# Designing a nanobody against nucleoid-associated protein KVU_0418

The target is the nucleoid-associated protein KVU_0418. Its binding site combines a helical surface, where hydrophobic and acidic side chains lie close together, with neighbouring strands and loops.

Target sequence: MFKGMGGLGDMAKMMKTAQDMQEKMQRLQEDLENTVVEGQSGAGLVRVSVTAKGEIRALSIDPSILVASEKEVVEDLILAAIRDGQSRAAERSAQETRRMADGLGLPPDFKLPF

Starting nanobody sequence: EVQLQESGGGLVQAGGSLRLSCAASGSISDNTVYGWYRQAPGKQREVVAVIISESLPAYVDSVKGRFTISRDNAKNTVYLQMNSLKPEDTAVYYCNVEIIRGVYITEWGKGTLVTVSS

Nothing here has been measured in an assay; all structures and effects on binding are computed predictions. Numbering is sequential along each chain rather than by an antibody scheme. Every substitution is in the binder, whose recognition loops are CDR1, CDR2 and CDR3. Each candidate is built on the current lead, the best design so far, which at first is the starting nanobody.

## Ile52Val, Ser53Arg, Ile100Leu and Tyr104Phe

Problem: In CDR2, Ile52 rests on target Ile65, Val73 and Leu77, and Ser53 hydrogen-bonds to target Glu70. In CDR3, Ile100 meets target Asp76, Leu77 and Ala80, while binder Tyr104 also touches that alanine. Do these substitutions affect predicted binding at all?

Solution: Yes, they weaken it. Arg53 forms a salt bridge with target Glu70, but Val52 loses target Ile65, Leu100 loses target Ala80, and binder Val50 loses target Ala43. Poorer packing may outweigh the new charge pair.

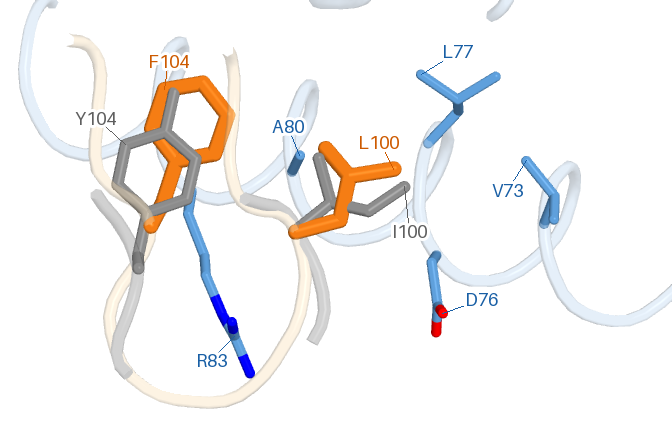
Ile100Leu and Tyr104Phe, with old side chains gray, new ones orange, and target residues including Asp76, Leu77 and Ala80 blue. In every panel, a dashed line is a polar contact in that particular model; the description keeps to bonds found in a majority of the models.

## Ser53Arg

Problem: Alone, Ser53Arg replaces the hydroxyl bonded to target Glu70 with a long, positive side chain. Is this candidate a stronger or weaker binder than the current lead?

Solution: Much weaker, by prediction, and no reliable bound arrangement emerges. Arginine may be too large here despite its complementary charge, although the contacts do not explain why it fares less badly in the previous combination.

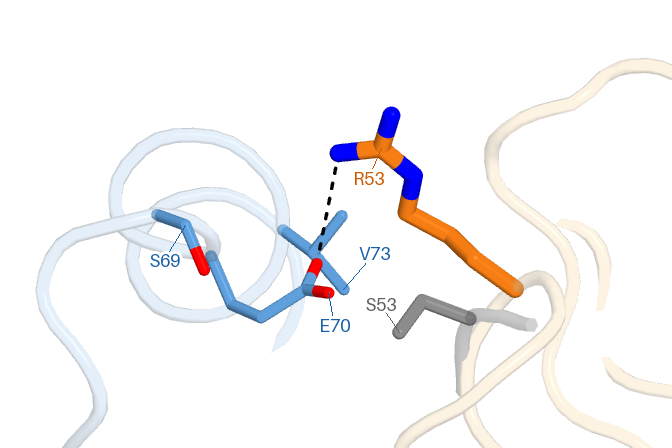
Ser53Arg beside target Ser69, Glu70 and Val73.

## Arg101Leu

Problem: Arg101 in CDR3 forms salt bridges with target Glu72 and Asp76. Relative to the current lead, does Arg101Leu give a tighter or looser binder?

Solution: Looser, in the model. Leucine finds no lasting contact, and binder Ser55 loses its hydrogen bond to target Glu70. This acidic patch probably needs a positive partner.

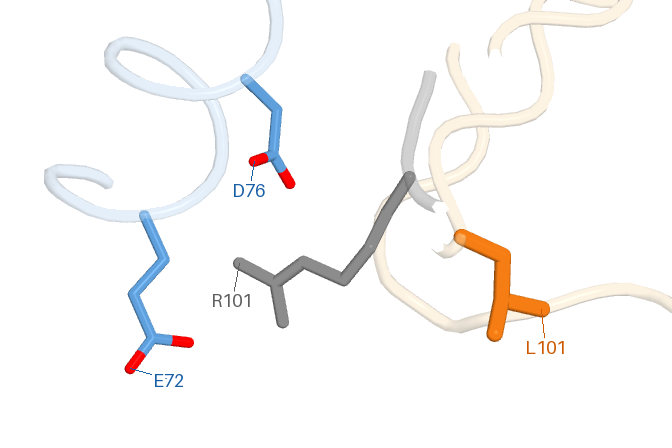
Arg101Leu near target Glu72 and Asp76.

## Glu98Asn

Problem: Glu98 in CDR3 lies against target Ser41 and hydrogen-bonds to the backbone of target Gly42. Does Glu98Asn do anything to binding?

Solution: Yes, it is predicted to weaken binding greatly, leaving the binder's placement uncertain. The shorter, neutral asparagine may be unable to reach the backbone that glutamate holds.

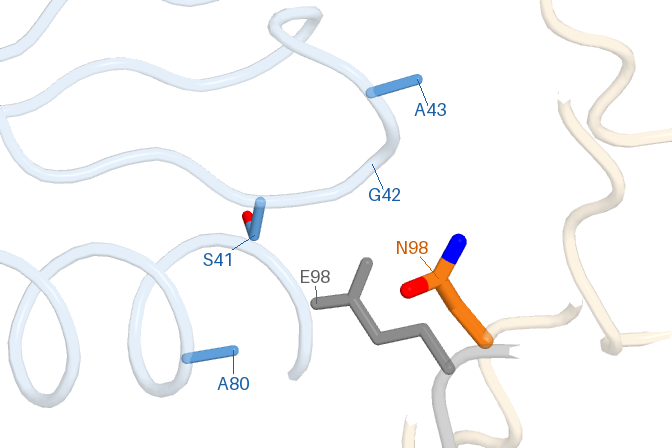
Glu98Asn with target Ser41, Gly42 and Ala43.

## Val50Ile, Ile52Trp, Ser53Pro and Arg101Leu

Problem: Val50 in CDR2 touches target Ala43 and Leu45. Binder Ile52 covers the hydrophobic helical patch, while Ser53 and Arg101 engage the target's acids. Is a candidate replacing all four stronger or weaker?

Solution: Its computed binding is far weaker, with no dependable pose. Tryptophan may crowd the interface while proline and leucine remove polar bonds, but their effects cannot be separated.

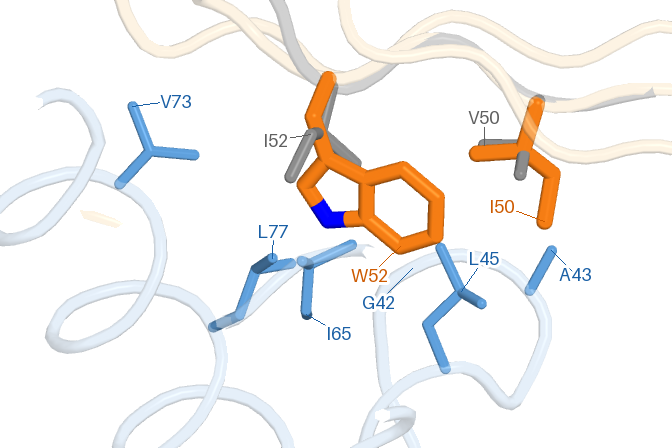
Ile52Trp and Val50Ile laid onto the current lead's pose, near target Ala43, Leu45, Ile65 and Leu77.

## Val50Leu, Ile52Trp, Leu56Thr and Ile100Trp

Problem: Leu56 in CDR2 contacts target Ile65, Val67 and Glu70, extending the packing made by binder Val50, Ile52 and Ile100. With these four replaced, is binding tighter or looser?

Solution: Much looser, the prediction says, and the complex cannot be placed with confidence. Two tryptophans may be more than this surface can accommodate.

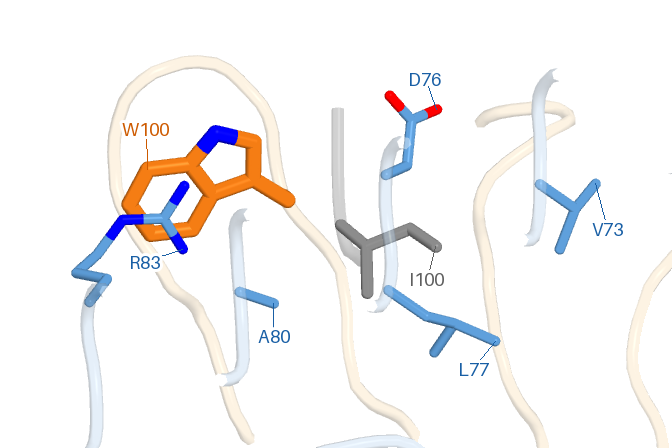
Ile100Trp overlaid on the current lead's pose, beside target Asp76, Leu77 and Ala80.

## Ile52Glu

Problem: Ile52Glu puts a charge where the binder touches target Ile65, Val73 and Leu77. Does it alter binding?

Solution: Yes, modelled binding falls sharply, and no convincing pose remains. Burying a carboxylate among hydrophobic side chains is costly, and nearby target Glu70 may add repulsion.

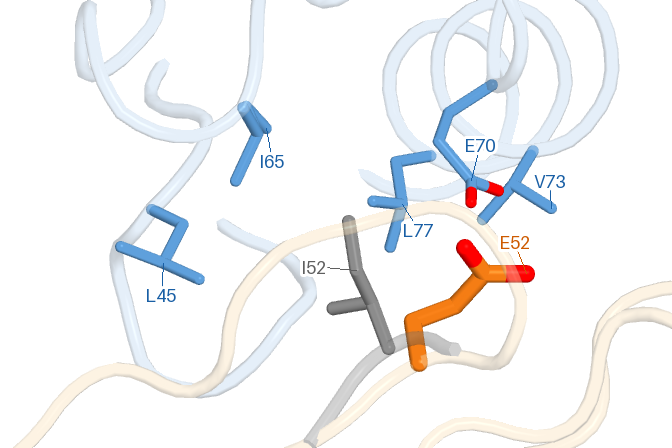
Ile52Glu laid onto the current lead's pose, among target Ile65, Glu70, Val73 and Leu77.

## Tyr104Ser

Problem: Tyr104Ser removes the CDR3 ring that leans on target Ala80. Is the candidate stronger or weaker than the current lead?

Solution: Neither; it is predicted to be about on par and is not kept. Serine only brushes target Ala80 and Arg83, suggesting that the ring contributes little.

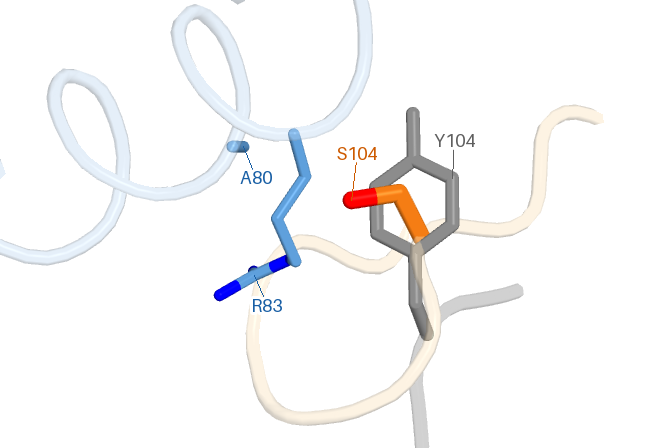
Tyr104Ser beside target Ala80 and Arg83.

## Ser55Val

Problem: Ser55 in CDR2 hydrogen-bonds to target Glu70. Does Ser55Val make a tighter or looser binder?

Solution: Neither; expected affinity roughly matches the current lead, which stays. Valine merely grazes target Glu70. The lost bond seems dispensable, perhaps because binder Ser53 also serves that glutamate.

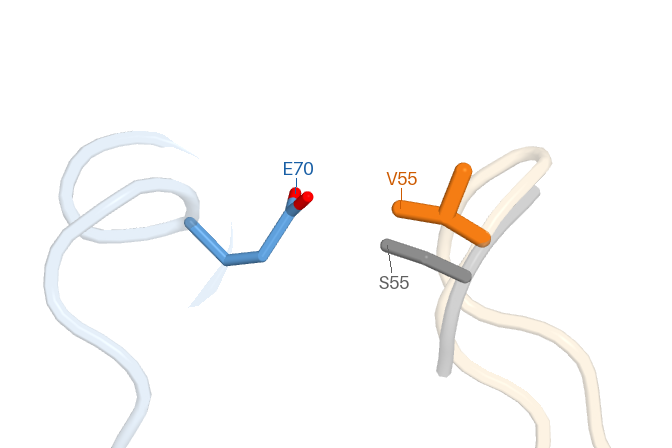
Ser55Val next to target Glu70.

## Asn31Val, Val50Phe, Leu56Phe and Ile100Tyr

Problem: Asn31 in CDR1 hydrogen-bonds to target Asp76, while binder Val50, Leu56 and Ile100 supply aliphatic packing. Does introducing a valine and three aromatic rings change binding?

Solution: Yes, predicted binding is far weaker, with no trustworthy pose. The rings may be too bulky, though no single substitution can be blamed.

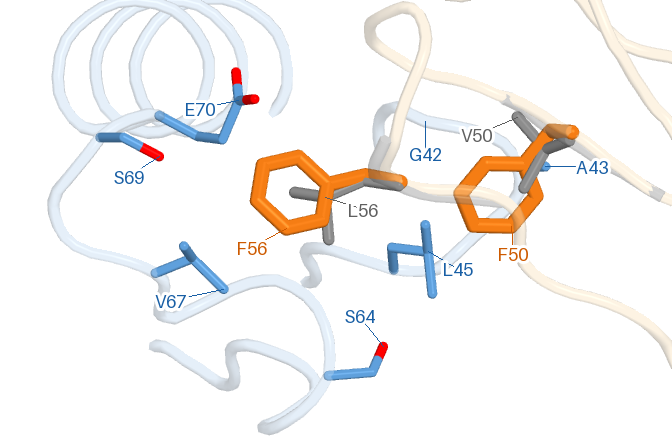
Leu56Phe and Val50Phe overlaid on the current lead's pose, near target Ala43, Leu45, Val67 and Glu70.

## Asn31Arg

Problem: Asn31Arg makes the neutral CDR1 partner of target Asp76 longer and positive. Is this a stronger or weaker binder?

Solution: Stronger, by prediction. Arg31 forms salt bridges with target Glu72 and Asp76 and lies against target Val73. It probably suits this helix because its tip pairs with acids while its hydrocarbon stem covers nonpolar surface. This candidate becomes the current lead, carrying Asn31Arg forward.

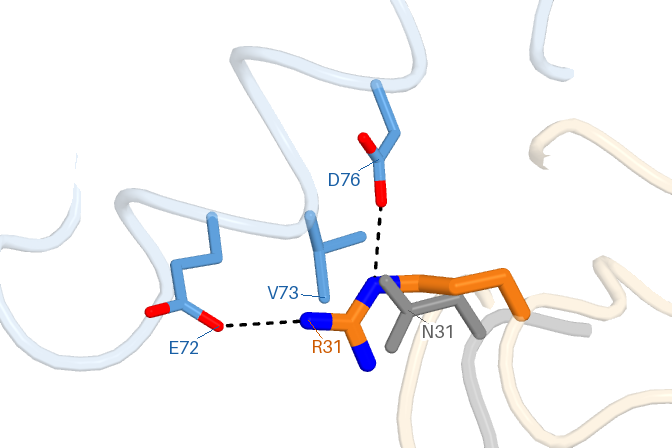
Asn31Arg with target Glu72, Val73 and Asp76.

## Ile52Val, Ser55Gly, Arg101Lys and Tyr104Ser

Problem: In the current lead, Ile52 covers the hydrophobic patch, Ser55 grazes target Glu70, Arg101 pairs with target Asp76, and Tyr104 meets target Ala80 and Arg83. With all four made smaller, is binding tighter or looser?

Solution: Looser, as computed. Val52 loses target Ile65, Gly55 has no stable contact, and Lys101 scarcely reaches target Asp76. New hydrogen bonds to target Arg83, from binder Ser104 and the Gly102 backbone, apparently do not compensate.

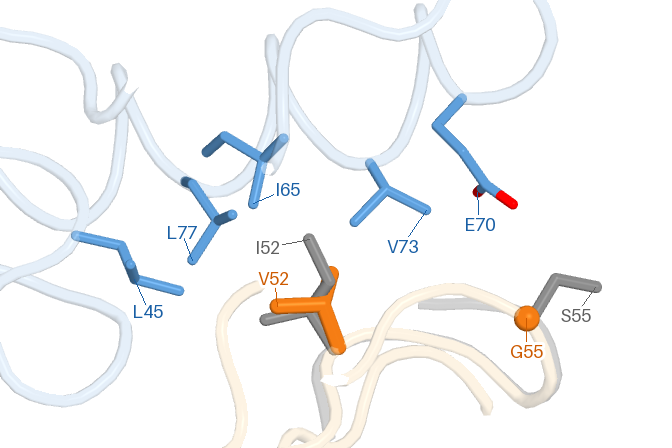
Ile52Val and Ser55Gly near target Ile65, Glu70, Val73 and Leu77.

## Val33Phe

Problem: Val33 in CDR1 only skims target Gly42 and Leu77. Does Val33Phe have any effect on binding?

Solution: Yes, it greatly weakens predicted binding. The ring settles against target Val73 and Leu77, and binder Tyr37 gains target Ala43, while binder Arg101 loses its packing against target Asp76. These contacts do not explain so large a drop; crowding is one possibility.

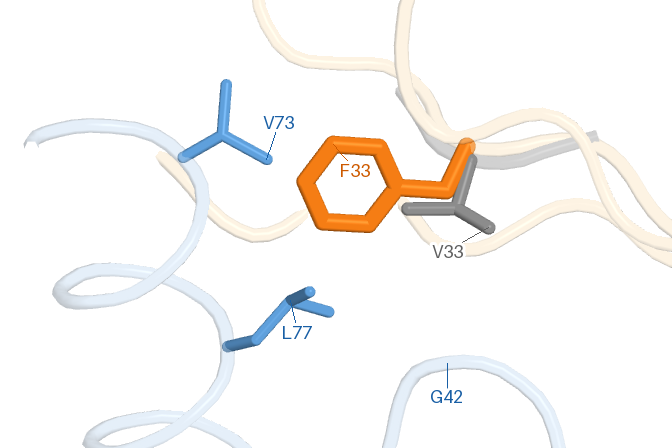
Val33Phe beside target Gly42, Val73 and Leu77.

## Ser53Ile, Ala58Val, Arg101Asp and Tyr104Met

Problem: Ala58 in CDR2 touches target Leu45. Ser53 bonds to target Glu70, Arg101 pairs with target Asp76, and Tyr104 rests on target Ala80 and Arg83. Do these substitutions give a stronger or weaker binder?

Solution: Weaker, in the model. Val58 adds target Ser64, and Met104 reaches target Ser41, Ala80 and Asp84. However, Ile53 touches target Glu70 without a hydrogen bond, Asp101 holds no steady contact, and binder Arg31 slips off target Val73. Charge reversal beside an acidic helix is a plausible contributor.

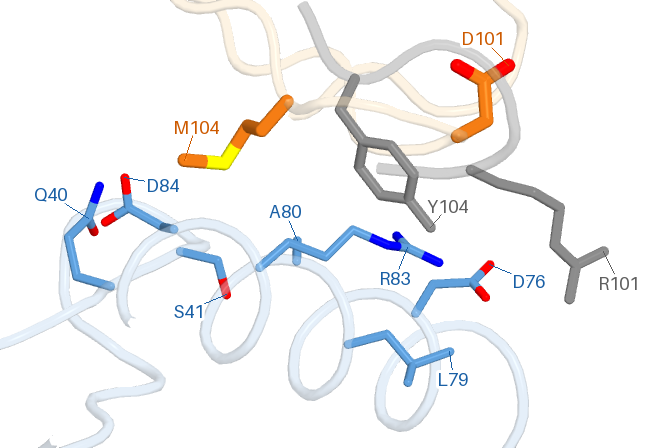
Tyr104Met and Arg101Asp with target Ser41, Asp76, Ala80 and Asp84.

## Ala58Lys

Problem: Ala58Lys places a long, positive side chain where alanine meets target Leu45. Is the candidate tighter or looser than the current lead?

Solution: Neither; computed affinity is about the same, so alanine stays. Lysine keeps target Leu45 and adds packing and a hydrogen bond with target Ser64. The cost of immobilising a flexible chain may cancel that gain.

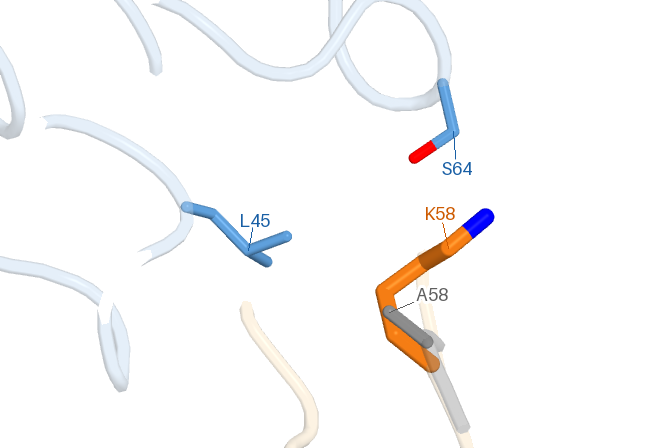
Ala58Lys beside target Leu45 and Ser64.

## Val33Pro, Leu56Tyr, Ile100Ser and Arg101His

Problem: Binder Val33 hardly touches the target, Leu56 meets target Ile65 and Glu70, Ile100 covers target Asp76, Leu77 and Ala80, and Arg101 pairs with that aspartate. Does replacing them affect binding?

Solution: Yes, binding is expected to be far weaker, and no credible pose emerges. Losing hydrophobic packing and a positive charge together could be responsible, although proline and tyrosine may also fit poorly.

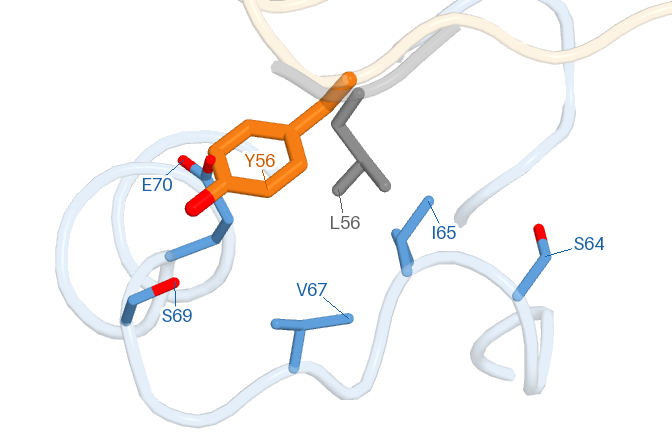
Leu56Tyr laid onto the current lead's pose, near target Ile65, Val67 and Glu70.

## Val50Tyr

Problem: Val50Tyr enlarges the CDR2 side chain seated on target Ala43 and Leu45. Is the result stronger or weaker?

Solution: Predicted binding is much weaker. Tyrosine keeps both contacts and binder Glu98 gains a bond to the backbone of target Ala43, but Ala58 loses target Leu45 and Tyr104 loses target Arg83. The ring may shift the whole binder, consistent with the poor showing of every candidate that enlarges this position.

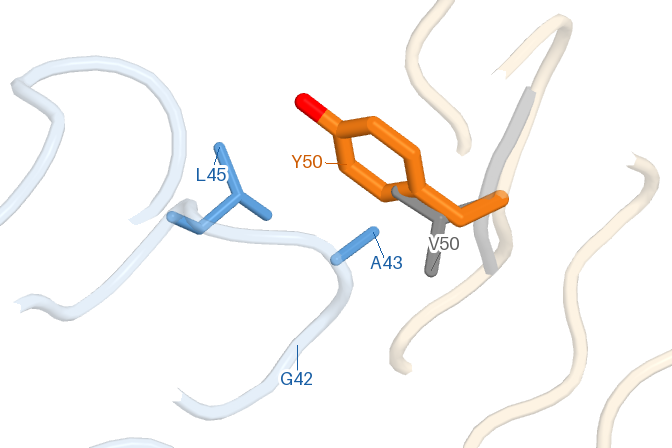
Val50Tyr with target Gly42, Ala43 and Leu45.

## Ser53His

Problem: Ser53His exchanges the hydroxyl bonded to target Glu70 for an imidazole ring. Is binding tighter or looser than in the current lead?

Solution: Far looser, by prediction. Histidine rests on target Val73 without the glutamate bond, while binder Ile52 loses target Leu77 and Tyr104 loses target Arg83. As with arginine, a large side chain seems to disturb the neighbouring packing.

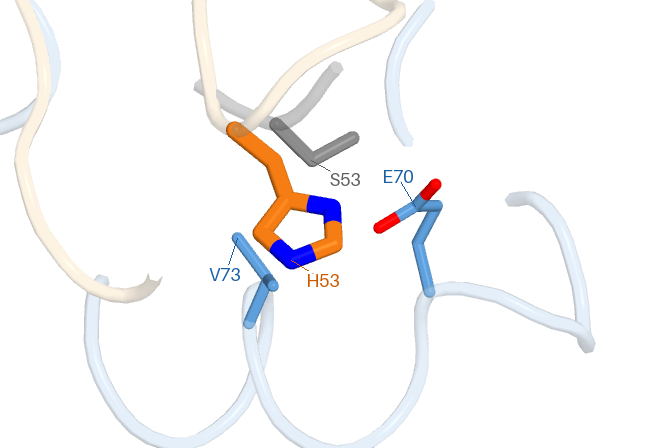
Ser53His beside target Glu70 and Val73.

## Ser53Thr, Pro57Ile, Ala58Lys and Thr106Ser

Problem: Ser53 bonds to target Glu70 and Ala58 touches target Leu45, whereas Pro57 in CDR2 and Thr106 in CDR3 have no lasting target contact. Do these substitutions do anything to binding?

Solution: Yes, they strengthen predicted binding, and this candidate becomes the current lead. Thr53 keeps the hydrogen bond and adds packing against target Glu70 and Val73, while Lys58 forms a salt bridge with target Asp62. Hydrogen bonds also appear from binder Glu98 to the target Ala43 backbone, from the binder Gly102 backbone to target Arg83, and from binder Tyr104 to target Gln40. Meanwhile, Ile52 loses target Ile65 and Val73, and Arg101 loses its packing against target Asp76.

Threonine may help by adding a methyl group without sacrificing the hydroxyl. Still, no single substitution earns the credit: Ala58Lys alone is neutral, and the others are never isolated.

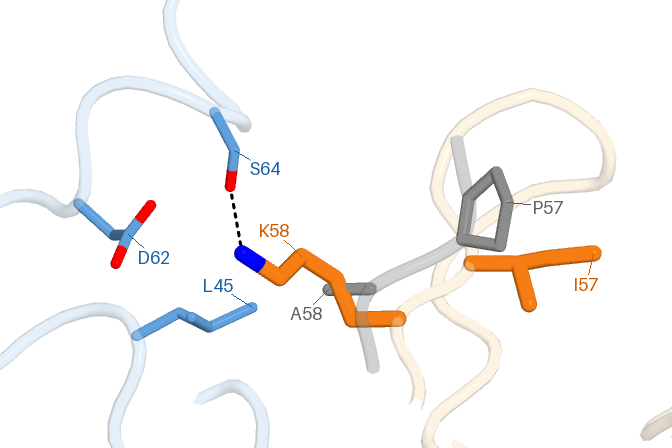
Ala58Lys and Pro57Ile near target Leu45, Asp62 and Ser64.

## The resulting design

The best design overall carries Asn31Arg, Ser53Thr, Pro57Ile, Ala58Lys and Thr106Ser. It is predicted to bind far better than the starting nanobody, with moderate confidence in the modelled interface.

Final sequence: EVQLQESGGGLVQAGGSLRLSCAASGSISDRTVYGWYRQAPGKQREVVAVIITESLIKYVDSVKGRFTISRDNAKNTVYLQMNSLKPEDTAVYYCNVEIIRGVYISEWGKGTLVTVSS

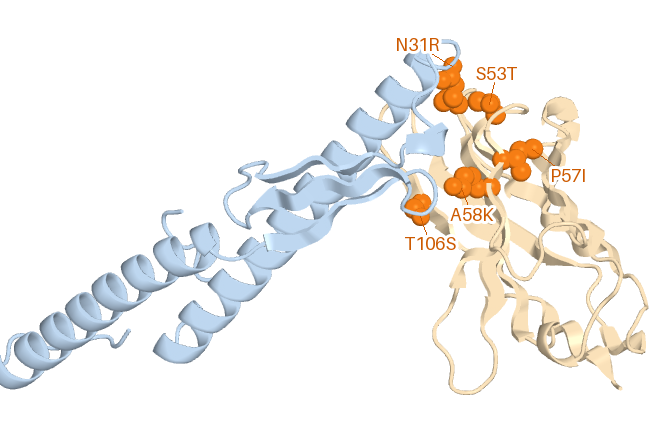
The whole final complex, with the target pale blue, the binder pale orange, and side chains that differ from the start as orange spheres.

## What this target wants from a binder

The predictions favor positive charge facing the acidic helix around target Asp76, supplied by arginines at binder positions 31 and 101. Single substitutions support both. They also favor glutamate at binder position 98, reaching the backbone of target Gly42 and Ala43, and a small hydroxyl side chain, serine or threonine, at binder position 53 for target Glu70.

For packing, they favor moderately sized aliphatic side chains: binder Val50 by target Ala43, Ile52 and Ile100 by target Leu77, and Leu56 by target Ile65. The evidence for binder positions 56 and 100 comes only from combined substitutions. Binder positions 55, 58 and 104 appear more forgiving, and lysine at 58 can reach target Asp62.

The predictions argue against aromatic bulk at binder positions 33 and 50, large side chains at 53, negative charge at 52, and giving up Glu98 or Arg101. New contacts alone do not guarantee better predicted binding, so each should be weighed against what the rest of the interface loses.